Reshaping a nanobody against a copper-binding protein

An aspartate, following two consecutive phenylalanines in a loop, marks the site considered here on a copper-binding protein from Rhodobacterales. Around it lie further loops and a stretch of strand, with a mixture of charged and aromatic side chains. The binder is a nanobody, numbered sequentially along its chain and not by an antibody scheme. Every structure and outcome described here comes from computation, and none from experiment.

The target, possibly one domain of the full protein: MTISTRRQFLQLATGLLAAPALIRSAHAAGHVRLPVTIQNFAFAPADVELGAGDFVVFTNADGAPHTATANDGFFDSGRLNQGDSFEVRMTDAGEFTYFCQFHPNMTGVIRVT

The starting nanobody: QVQLQESGGGLVAAGGSLRLSCAASGNTSNIFVMGWYRQAPGKERELVASILSSGRTMYADSVKGRFTISRDNAKNTVYLAMASLKPEDTAVYYCAARAVYTDSSTGRKYQTGNYWGQGTQVTVSS

The two are predicted to dock like this:
């Protein structure tokens, strides 16, 4: 037990020094396209975080039509029928609350750093 | 694309009123929001008011109760009725619009950035 724990700790330390630097460099090279699925009259996930320049991609999996509409007018998908998708690039830092125009109690938030 | 033409700016005494107009032309059928921004000397451009295609409106706190945004959908024209004007309202006022289009190669909807008009000066004298 003790010997195995010390070996695992040493291997993790060596791996962390090499692996984290390479992973960080790869992430910095591209922008994320974060999926939000509209299903069961809800945005999933309803609360998301991303960096400036990243995208949110909404896809309607419900049979009913929906929208993704920002309360401050920053974005609006318009009508999304079943299977439709909408992408928006989030260029400005801030908090963007949004809802479905057909079902106003369906809400979400995008937090951009 | 979309072209925006503002009109109605000018010089007005404090406490006075003005009405700005912004007509949209070009590919206007997919505009989902129109609005007004302003930029005073030495300040950043700020949102004043916006109106969604649904008719929902939004206002900056500094103009609530004094300014009213409205839209004539048949003319693709938005109006800003400005009342009880203050010297602090002095700025260049810009019309802005955003649209949603469908990418023909993917079928996915995407949103544009703001289209901008050239601006109209509003000067409120004390």
């Amino acid at each position: 037990m003790t010997i195995s724990t010390r070996r695992q700790f040493l291997q993790l330390a060596t791996g962390l020094l090499a692996a984290p630097a390479l992973i960080r460099s790869a992430h910095a090279a591209g922008h994320v396209r974060l999926p939000v699925t509209i299903q069961n009259f809800a945005f999933a996930p309803a609360d998301v975080e991303l960096g400036a320049g990243d995208f949110v991609v909404f896809t309607n999996a419900d049979g009913a039509p929906h929208t993704a509409t920002a309360n401050d007018g920053f974005f609006d998908s318009g009508r999304l029928n079943q299977g439709d998708s909408f992408e928006v690039r989030m260029t400005d830092a801030g908090e963007f609350t949004y809802f479905c125009q057909f079902h106003p109690n369906m809400t979400g938030v995008i937090r951009v750093t | 694309q979309v072209q925006l033409q503002e009109s109605g700016g000018g010089l007005v005494a404090a406490g006075g009123s003005l009405r700005l107009s912004c007509a949209a032309s070009g590919n206007t059928s997919n505009i989902f929001v129109m609005g007004w921004y302003r930029q005073a000397p030495g300040k950043e451009r700020e949102l004043v008011a916006s109106i969604l295609s649904s008719g929902r409106t939004m206002y900056a706190d500094s103009v609530k109760g004094r300014f009213t945004i409205s839209r004539d959908n048949a003319k693709n024209t938005v109006y800003l009725a400005m009342a009880s004007l203050k010297p602090e309202d002095t700025a260049v006022y810009y019309c802005a619009a955003r649209a949603v289009y469908t990418d023909s190669s993917t079928g996915r909807k995407y949103q544009t950035g703001n289209y901008w008009g050239q601006g109209t000066q509003v000067t409120v004298s004390s």

The first step makes two substitutions in the binder's CDR2, arginine 56 to glutamate and methionine 58 to phenylalanine. Arg56 hydrogen-bonds to target Asn71 and rests against Phe99, while Met58 touches target Asn71 and Asp72. Predicted binding is improved, and the pair becomes the running best. The nanobody shifts its pose, with Glu56 forming a salt bridge to target Arg79 and touching Phe102, and Phe58 lying against target Phe99 and Gln101. Charge pairing and aromatic packing may both help, but this step cannot separate them.

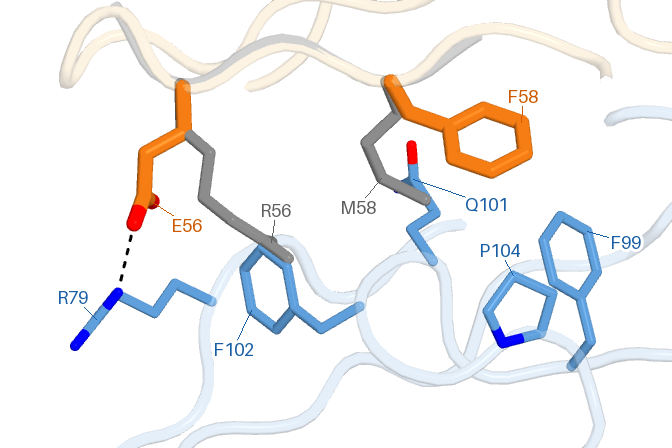
Arginine 56 to glutamate and methionine 58 to phenylalanine, the old binder overlaid on the new pose, with old side chains gray, new ones orange, and target Arg79, Phe99, Gln101 and Phe102 blue. Dashes in these pictures mark polar contacts in a single prediction; a bond that most other predictions lack is treated as absent in the text.

Next come valine 33 to isoleucine in CDR1 and glutamine 111 to isoleucine in CDR3. Val33 touches target Asp76. Gln111 hydrogen-bonds to the backbone of target Phe74, Asp76 and Glu87, and lies against Phe75 and Phe86. Compared with the running best, the pair produces far looser predicted binding, and no reliable complex emerges. Isoleucine cannot make glutamine's side-chain hydrogen bonds, a plausible cause, though either substitution could be responsible.

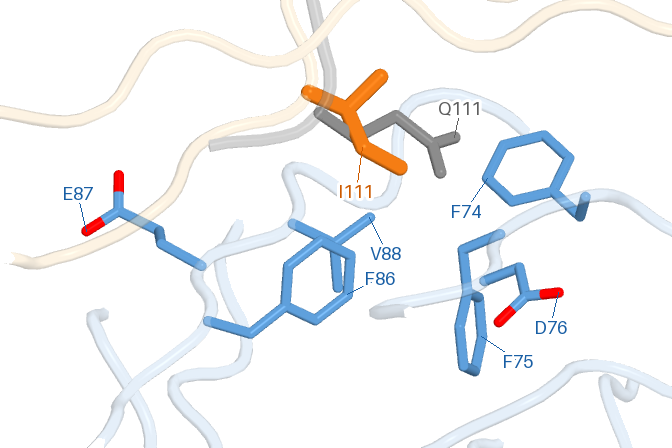
Glutamine 111 to isoleucine, with target Phe74, Phe75, Asp76 and Phe86.

Leucine 52 to isoleucine alters a CDR2 residue that leans on target Arg79. The variant is predicted to be on par with the running best and is not kept. Ile52 only grazes Arg79, while binder Lys109 gains a salt bridge to target Asp84 and loses touch with Leu80. The exact branching at position 52 seems to matter little.

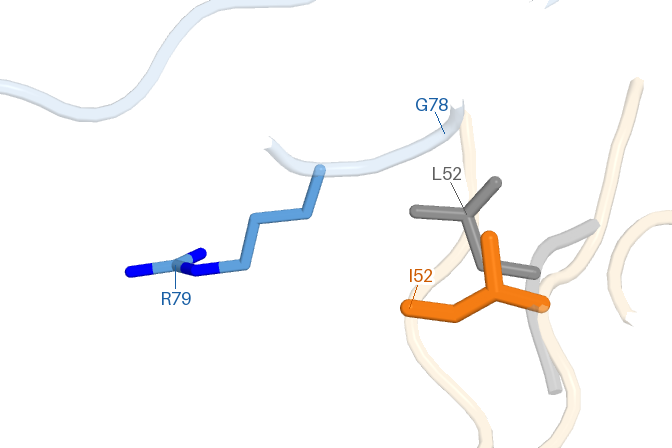
Leucine 52 to isoleucine, with target Gly78 and Arg79.

Valine 33 to isoleucine returns, now with phenylalanine 58 to glutamate. The old residues touch target Asp76 and the Phe99 and Gln101 patch, respectively. In silico, the pair should lower affinity sharply, and its placement on the target is uncertain. Burying a carboxylate where a ring lay is likely to be costly, but again the blame cannot be divided.

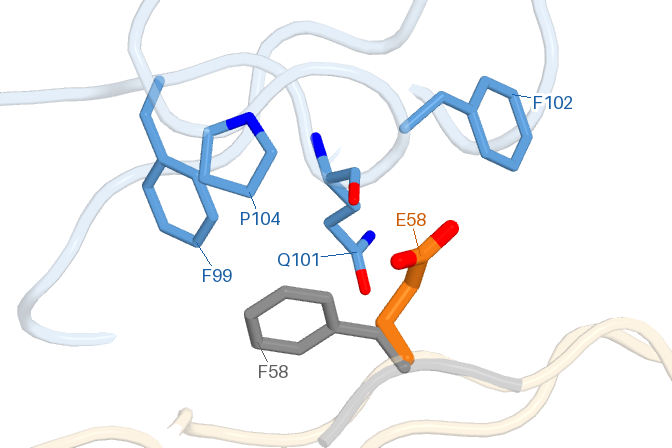
Phenylalanine 58 to glutamate, overlaid on the earlier pose, with target Phe99, Gln101 and Phe102.

Serine 50 to aspartate replaces a small CDR2 residue that hydrogen-bonds to target Gln101. Modelled binding is severely impaired, with no dependable pose to inspect. Target Asp76 is nearby, so the larger, negative side chain may suffer both crowding and repulsion.

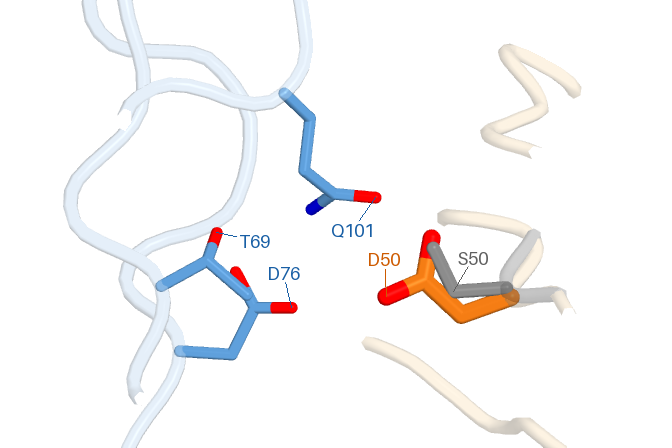
Serine 50 to aspartate, overlaid on the earlier pose, with target Thr69, Asp76 and Gln101.

Phenylalanine 32 to histidine changes a CDR1 ring that rests on target Ser77 and Gly78. It produces tighter predicted binding and joins the running best. His32 hydrogen-bonds to the backbone of target Asp76, Ser77 and Gly78, and binder Phe58 moves from target Phe99 to Phe102. Histidine probably suits this loop because it keeps a flat ring while offering nitrogens to exposed backbone groups.

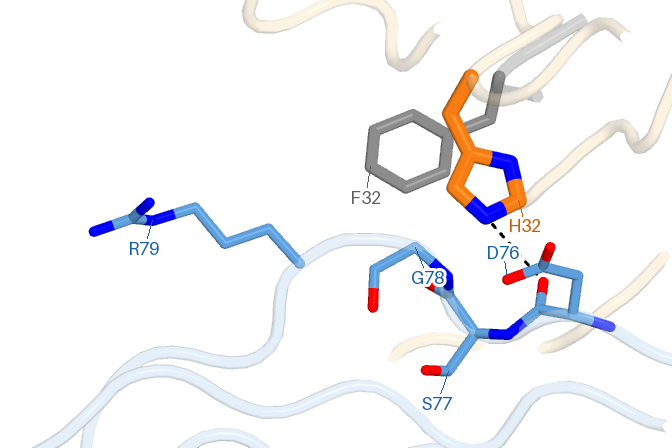
Phenylalanine 32 to histidine, with target Asp76, Ser77 and Gly78.

Phenylalanine 58 to leucine removes the binder ring now lying against target Gln101 and Phe102. The result is likely a much poorer binder than the running best. Leu58 reaches target Phe99 and Gln101 but not Phe102. Binder Ser50 also loses its hydrogen bond, and Leu52 leaves target Gly78 and Arg79, suggesting that the ring helps seat the rest of CDR2.

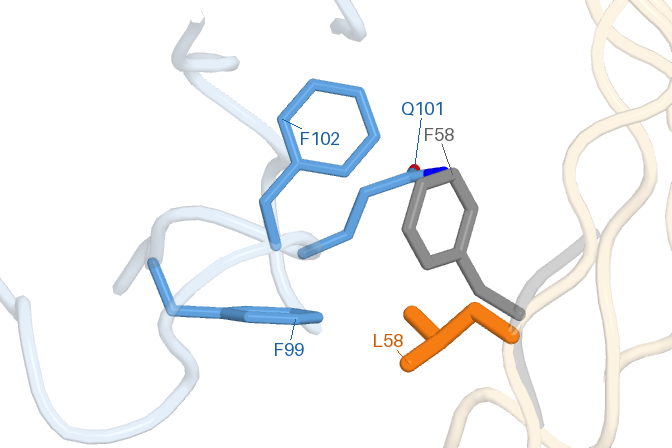
Phenylalanine 58 to leucine, with target Phe99, Gln101 and Phe102.

Glutamine 111 to tryptophan puts a large ring where the binder bonds to the backbone of target Phe74 and Asp76. In silico, this should lower affinity greatly, and no convincing complex forms. Although target Phe75 and Phe86 offer aromatic neighbours, an indole is probably unable to fit between them and reproduce the amide's hydrogen bonds.

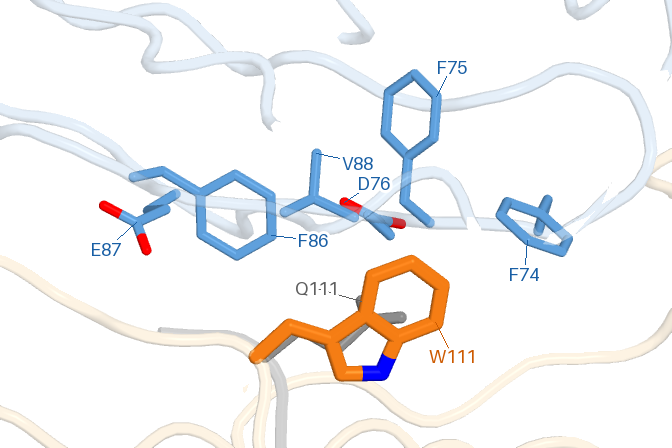
Glutamine 111 to tryptophan, with target Phe74, Phe75, Asp76 and Phe86.

Glutamate 56 to glycine strips away the side chain that pairs with target Arg79 and touches Phe102. Predicted binding is badly impaired. Gly56 makes no lasting contact, binder Leu52 loses Arg79, and binder Phe58 slips from Phe102 to Phe99. The missing charge, the lost packing and a more flexible loop could all contribute.

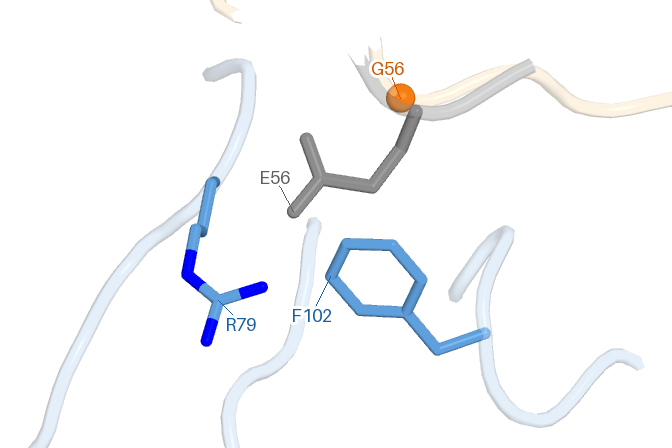
Glutamate 56 to glycine, with target Arg79 and Phe102.

Phenylalanine 58 to isoleucine places another aliphatic residue at the contact with target Gln101 and Phe102. It produces much looser predicted binding than the running best. Ile58 still touches both residues, so the contacts alone do not explain the drop. Together with the leucine result, this suggests that a broad, flat ring matters more than hydrophobicity alone.

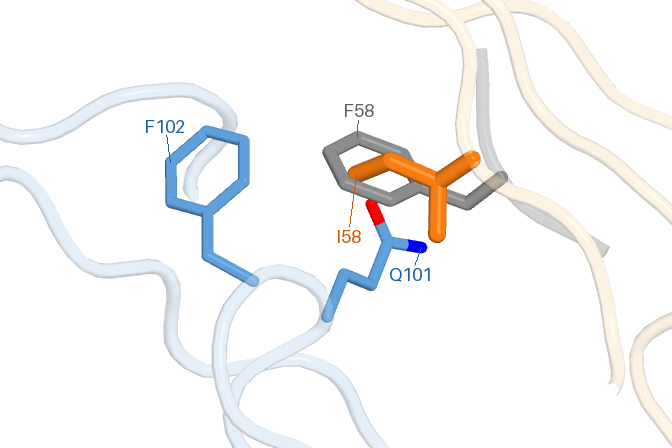
Phenylalanine 58 to isoleucine, with target Gln101 and Phe102.

Serine 50 to histidine is then combined with phenylalanine 58 to leucine. Both old residues contact target Gln101, and Phe58 also meets Phe102. This is likely a far poorer binder than the running best. His50 hydrogen-bonds to target Asp76 as well as Gln101, while Leu58 touches only Gln101. Since leucine alone already carries a large penalty, the step shows only that histidine does not rescue it.

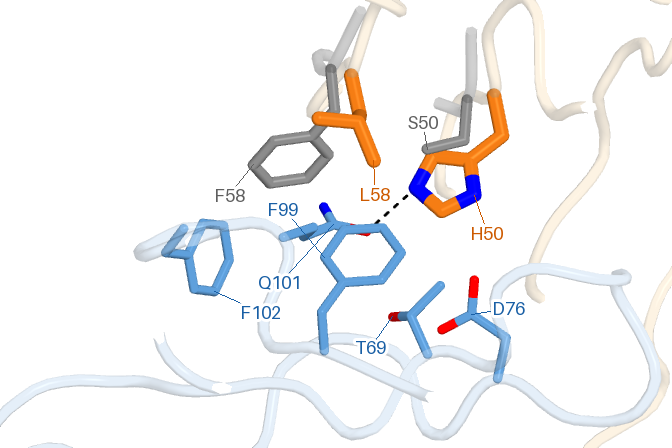
Serine 50 to histidine and phenylalanine 58 to leucine, with target Asp76, Gln101 and Phe102.

Glutamine 111 to leucine exchanges the amide bonded to the backbone of target Phe74 and Asp76 for a nonpolar group of similar size. Computed affinity falls steeply. Leu111 retains only the contact with target Phe86, and the hydrogen bonds are gone. With bulk roughly matched, the loss of polarity is the likeliest explanation.

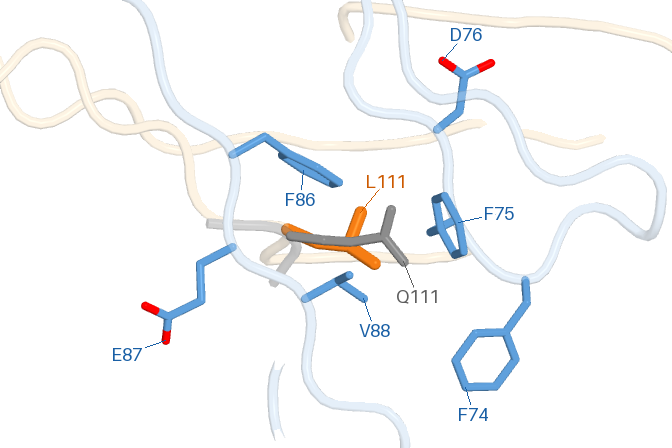
Glutamine 111 to leucine, with target Phe74, Asp76, Phe86 and Glu87.

Glutamate 56 to glutamine keeps the shape of the residue facing target Arg79 and Phe102 but removes its charge. Predicted binding is impaired, though less than with glycine. Gln56 still touches Phe102, but the salt bridge disappears and binder Leu52 loses target Gly78 and Arg79. The comparison suggests that the charge and the side chain's packing each contribute.

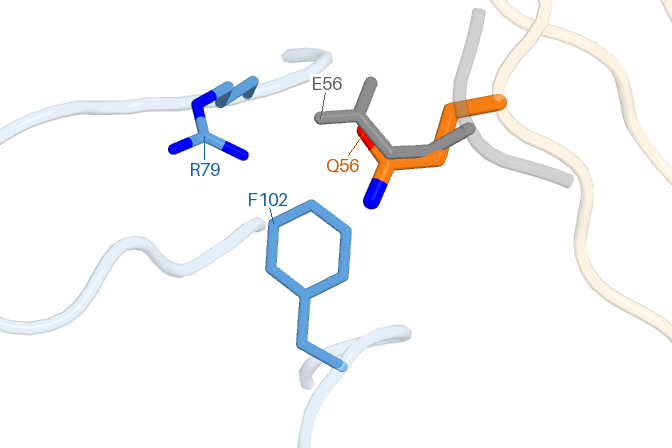
Glutamate 56 to glutamine, with target Arg79 and Phe102.

Glutamine 111 to valine shortens the side chain that reaches past target Phe75 and Phe86 to the loop backbone. It produces far looser predicted binding, with no trustworthy pose. Valine has neither the reach nor the amide, which fits the view that this position needs both.

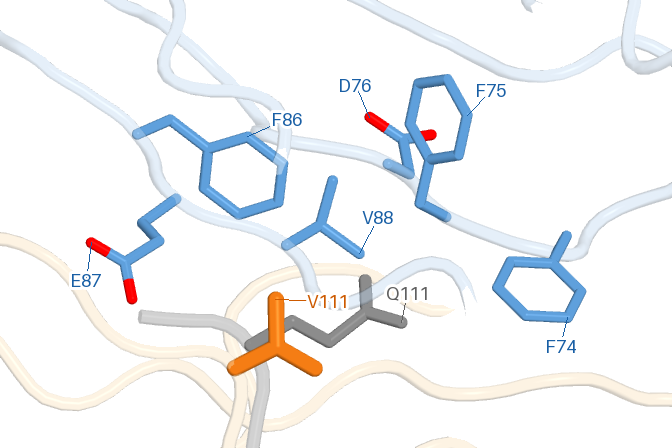
Glutamine 111 to valine, overlaid on the earlier pose, with target Phe74, Phe75, Asp76 and Phe86.

Tyrosine 110 to isoleucine changes the neighbouring CDR3 residue, which rests on target Glu87. The variant is likely a better binder than the running best and takes its place. Ile110 touches the same glutamate, but binder Lys109 gains a hydrogen bond to the backbone of target Arg79, and Gln111 gains contact with target Val88. Beta-branched residues favor extended backbones, so isoleucine may steady this segment as it pairs with the target's strand.

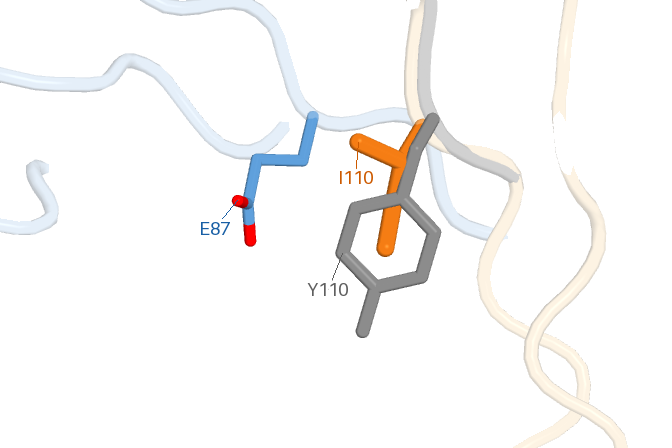
Tyrosine 110 to isoleucine, with target Glu87.

Valine 33 to isoleucine now appears alone, enlarging the residue that touches target Asp76. In silico, it should leave affinity about the same, and it is not kept. Ile33 holds that contact, although binder His32 loses its hydrogen bonds to target Asp76 and Ser77; the contacts do not explain why this costs so little. The result points to the substitutions at 111 and 58 as the trouble in the earlier pairs, though the background has since changed.

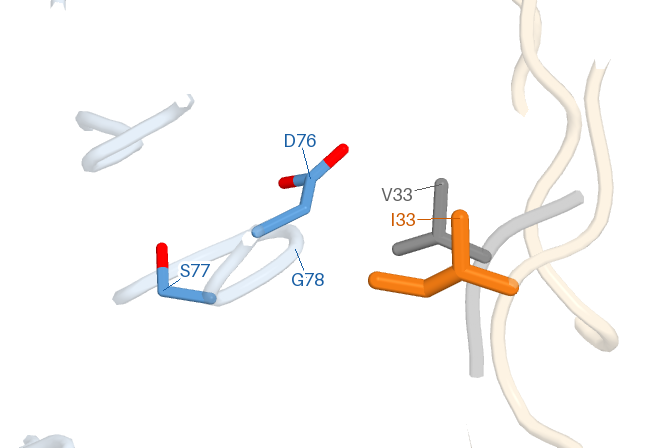
Valine 33 to isoleucine, with target Asp76, Ser77 and Gly78.

Histidine 32 to leucine is paired with lysine 109 to tyrosine. His32 bonds to the backbone of target Asp76 and Ser77, while Lys109 bonds to that of Arg79, pairs main chains with Ser85 and Glu87, and lies on Phe86. Predicted binding is heavily impaired, and the pose is unresolved. Leucine lacks hydrogen-bonding groups and tyrosine may fit poorly in lysine's place, but neither is tested alone.

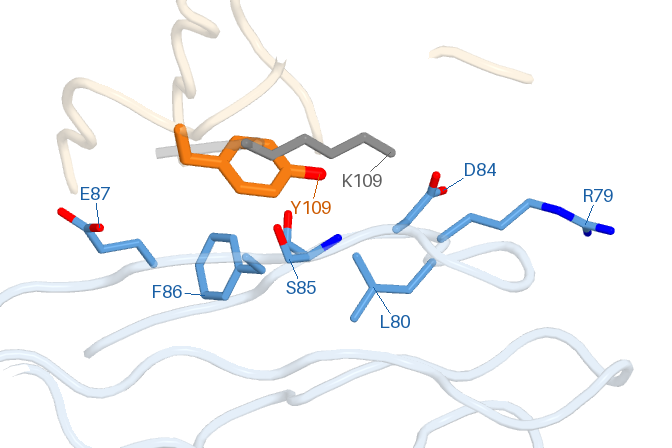
Lysine 109 to tyrosine, overlaid on the earlier pose, with target Arg79, Ser85, Phe86 and Glu87.

The best design overall carries phenylalanine 32 to histidine, arginine 56 to glutamate, methionine 58 to phenylalanine and tyrosine 110 to isoleucine. It is predicted to bind far better than the starting nanobody, with a confidently modelled interface.

Its sequence: QVQLQESGGGLVAAGGSLRLSCAASGNTSNIHVMGWYRQAPGKERELVASILSSGETFYADSVKGRFTISRDNAKNTVYLAMASLKPEDTAVYYCAARAVYTDSSTGRKIQTGNYWGQGTQVTVSS

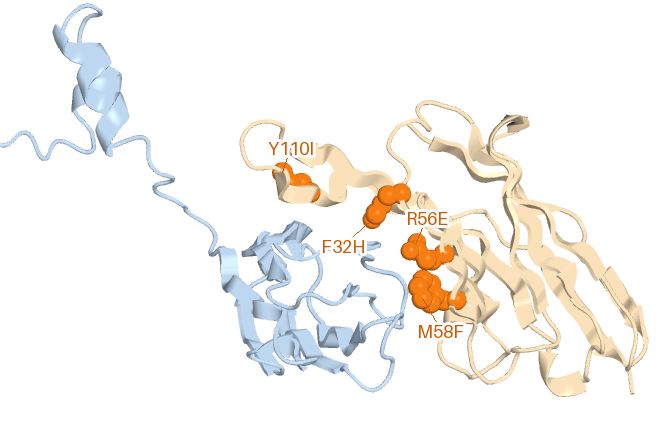
The whole final complex, with the target pale blue, the binder pale orange and the substituted side chains as orange spheres.

Against this target, the predictions favor polar groups that meet the exposed backbone from target Phe74 to Ser77: a glutamine at binder position 111 and a histidine at 32. In CDR2 they favor a negative charge at 56 opposite target Arg79, an aromatic ring at 58 against target Gln101 and Phe102, and keeping the small serine at 50. In CDR3 they favor isoleucine over tyrosine at 110, within a segment where Lys109 and Gln111 pair with the target's strand and Arg108 forms a salt bridge to target Glu87. Positions 33 and 52 tolerate isoleucine without gain. The predictions argue against hydrophobic replacements at 111, aliphatic ones at 58, an acid at 50 and any loss of the charge at 56.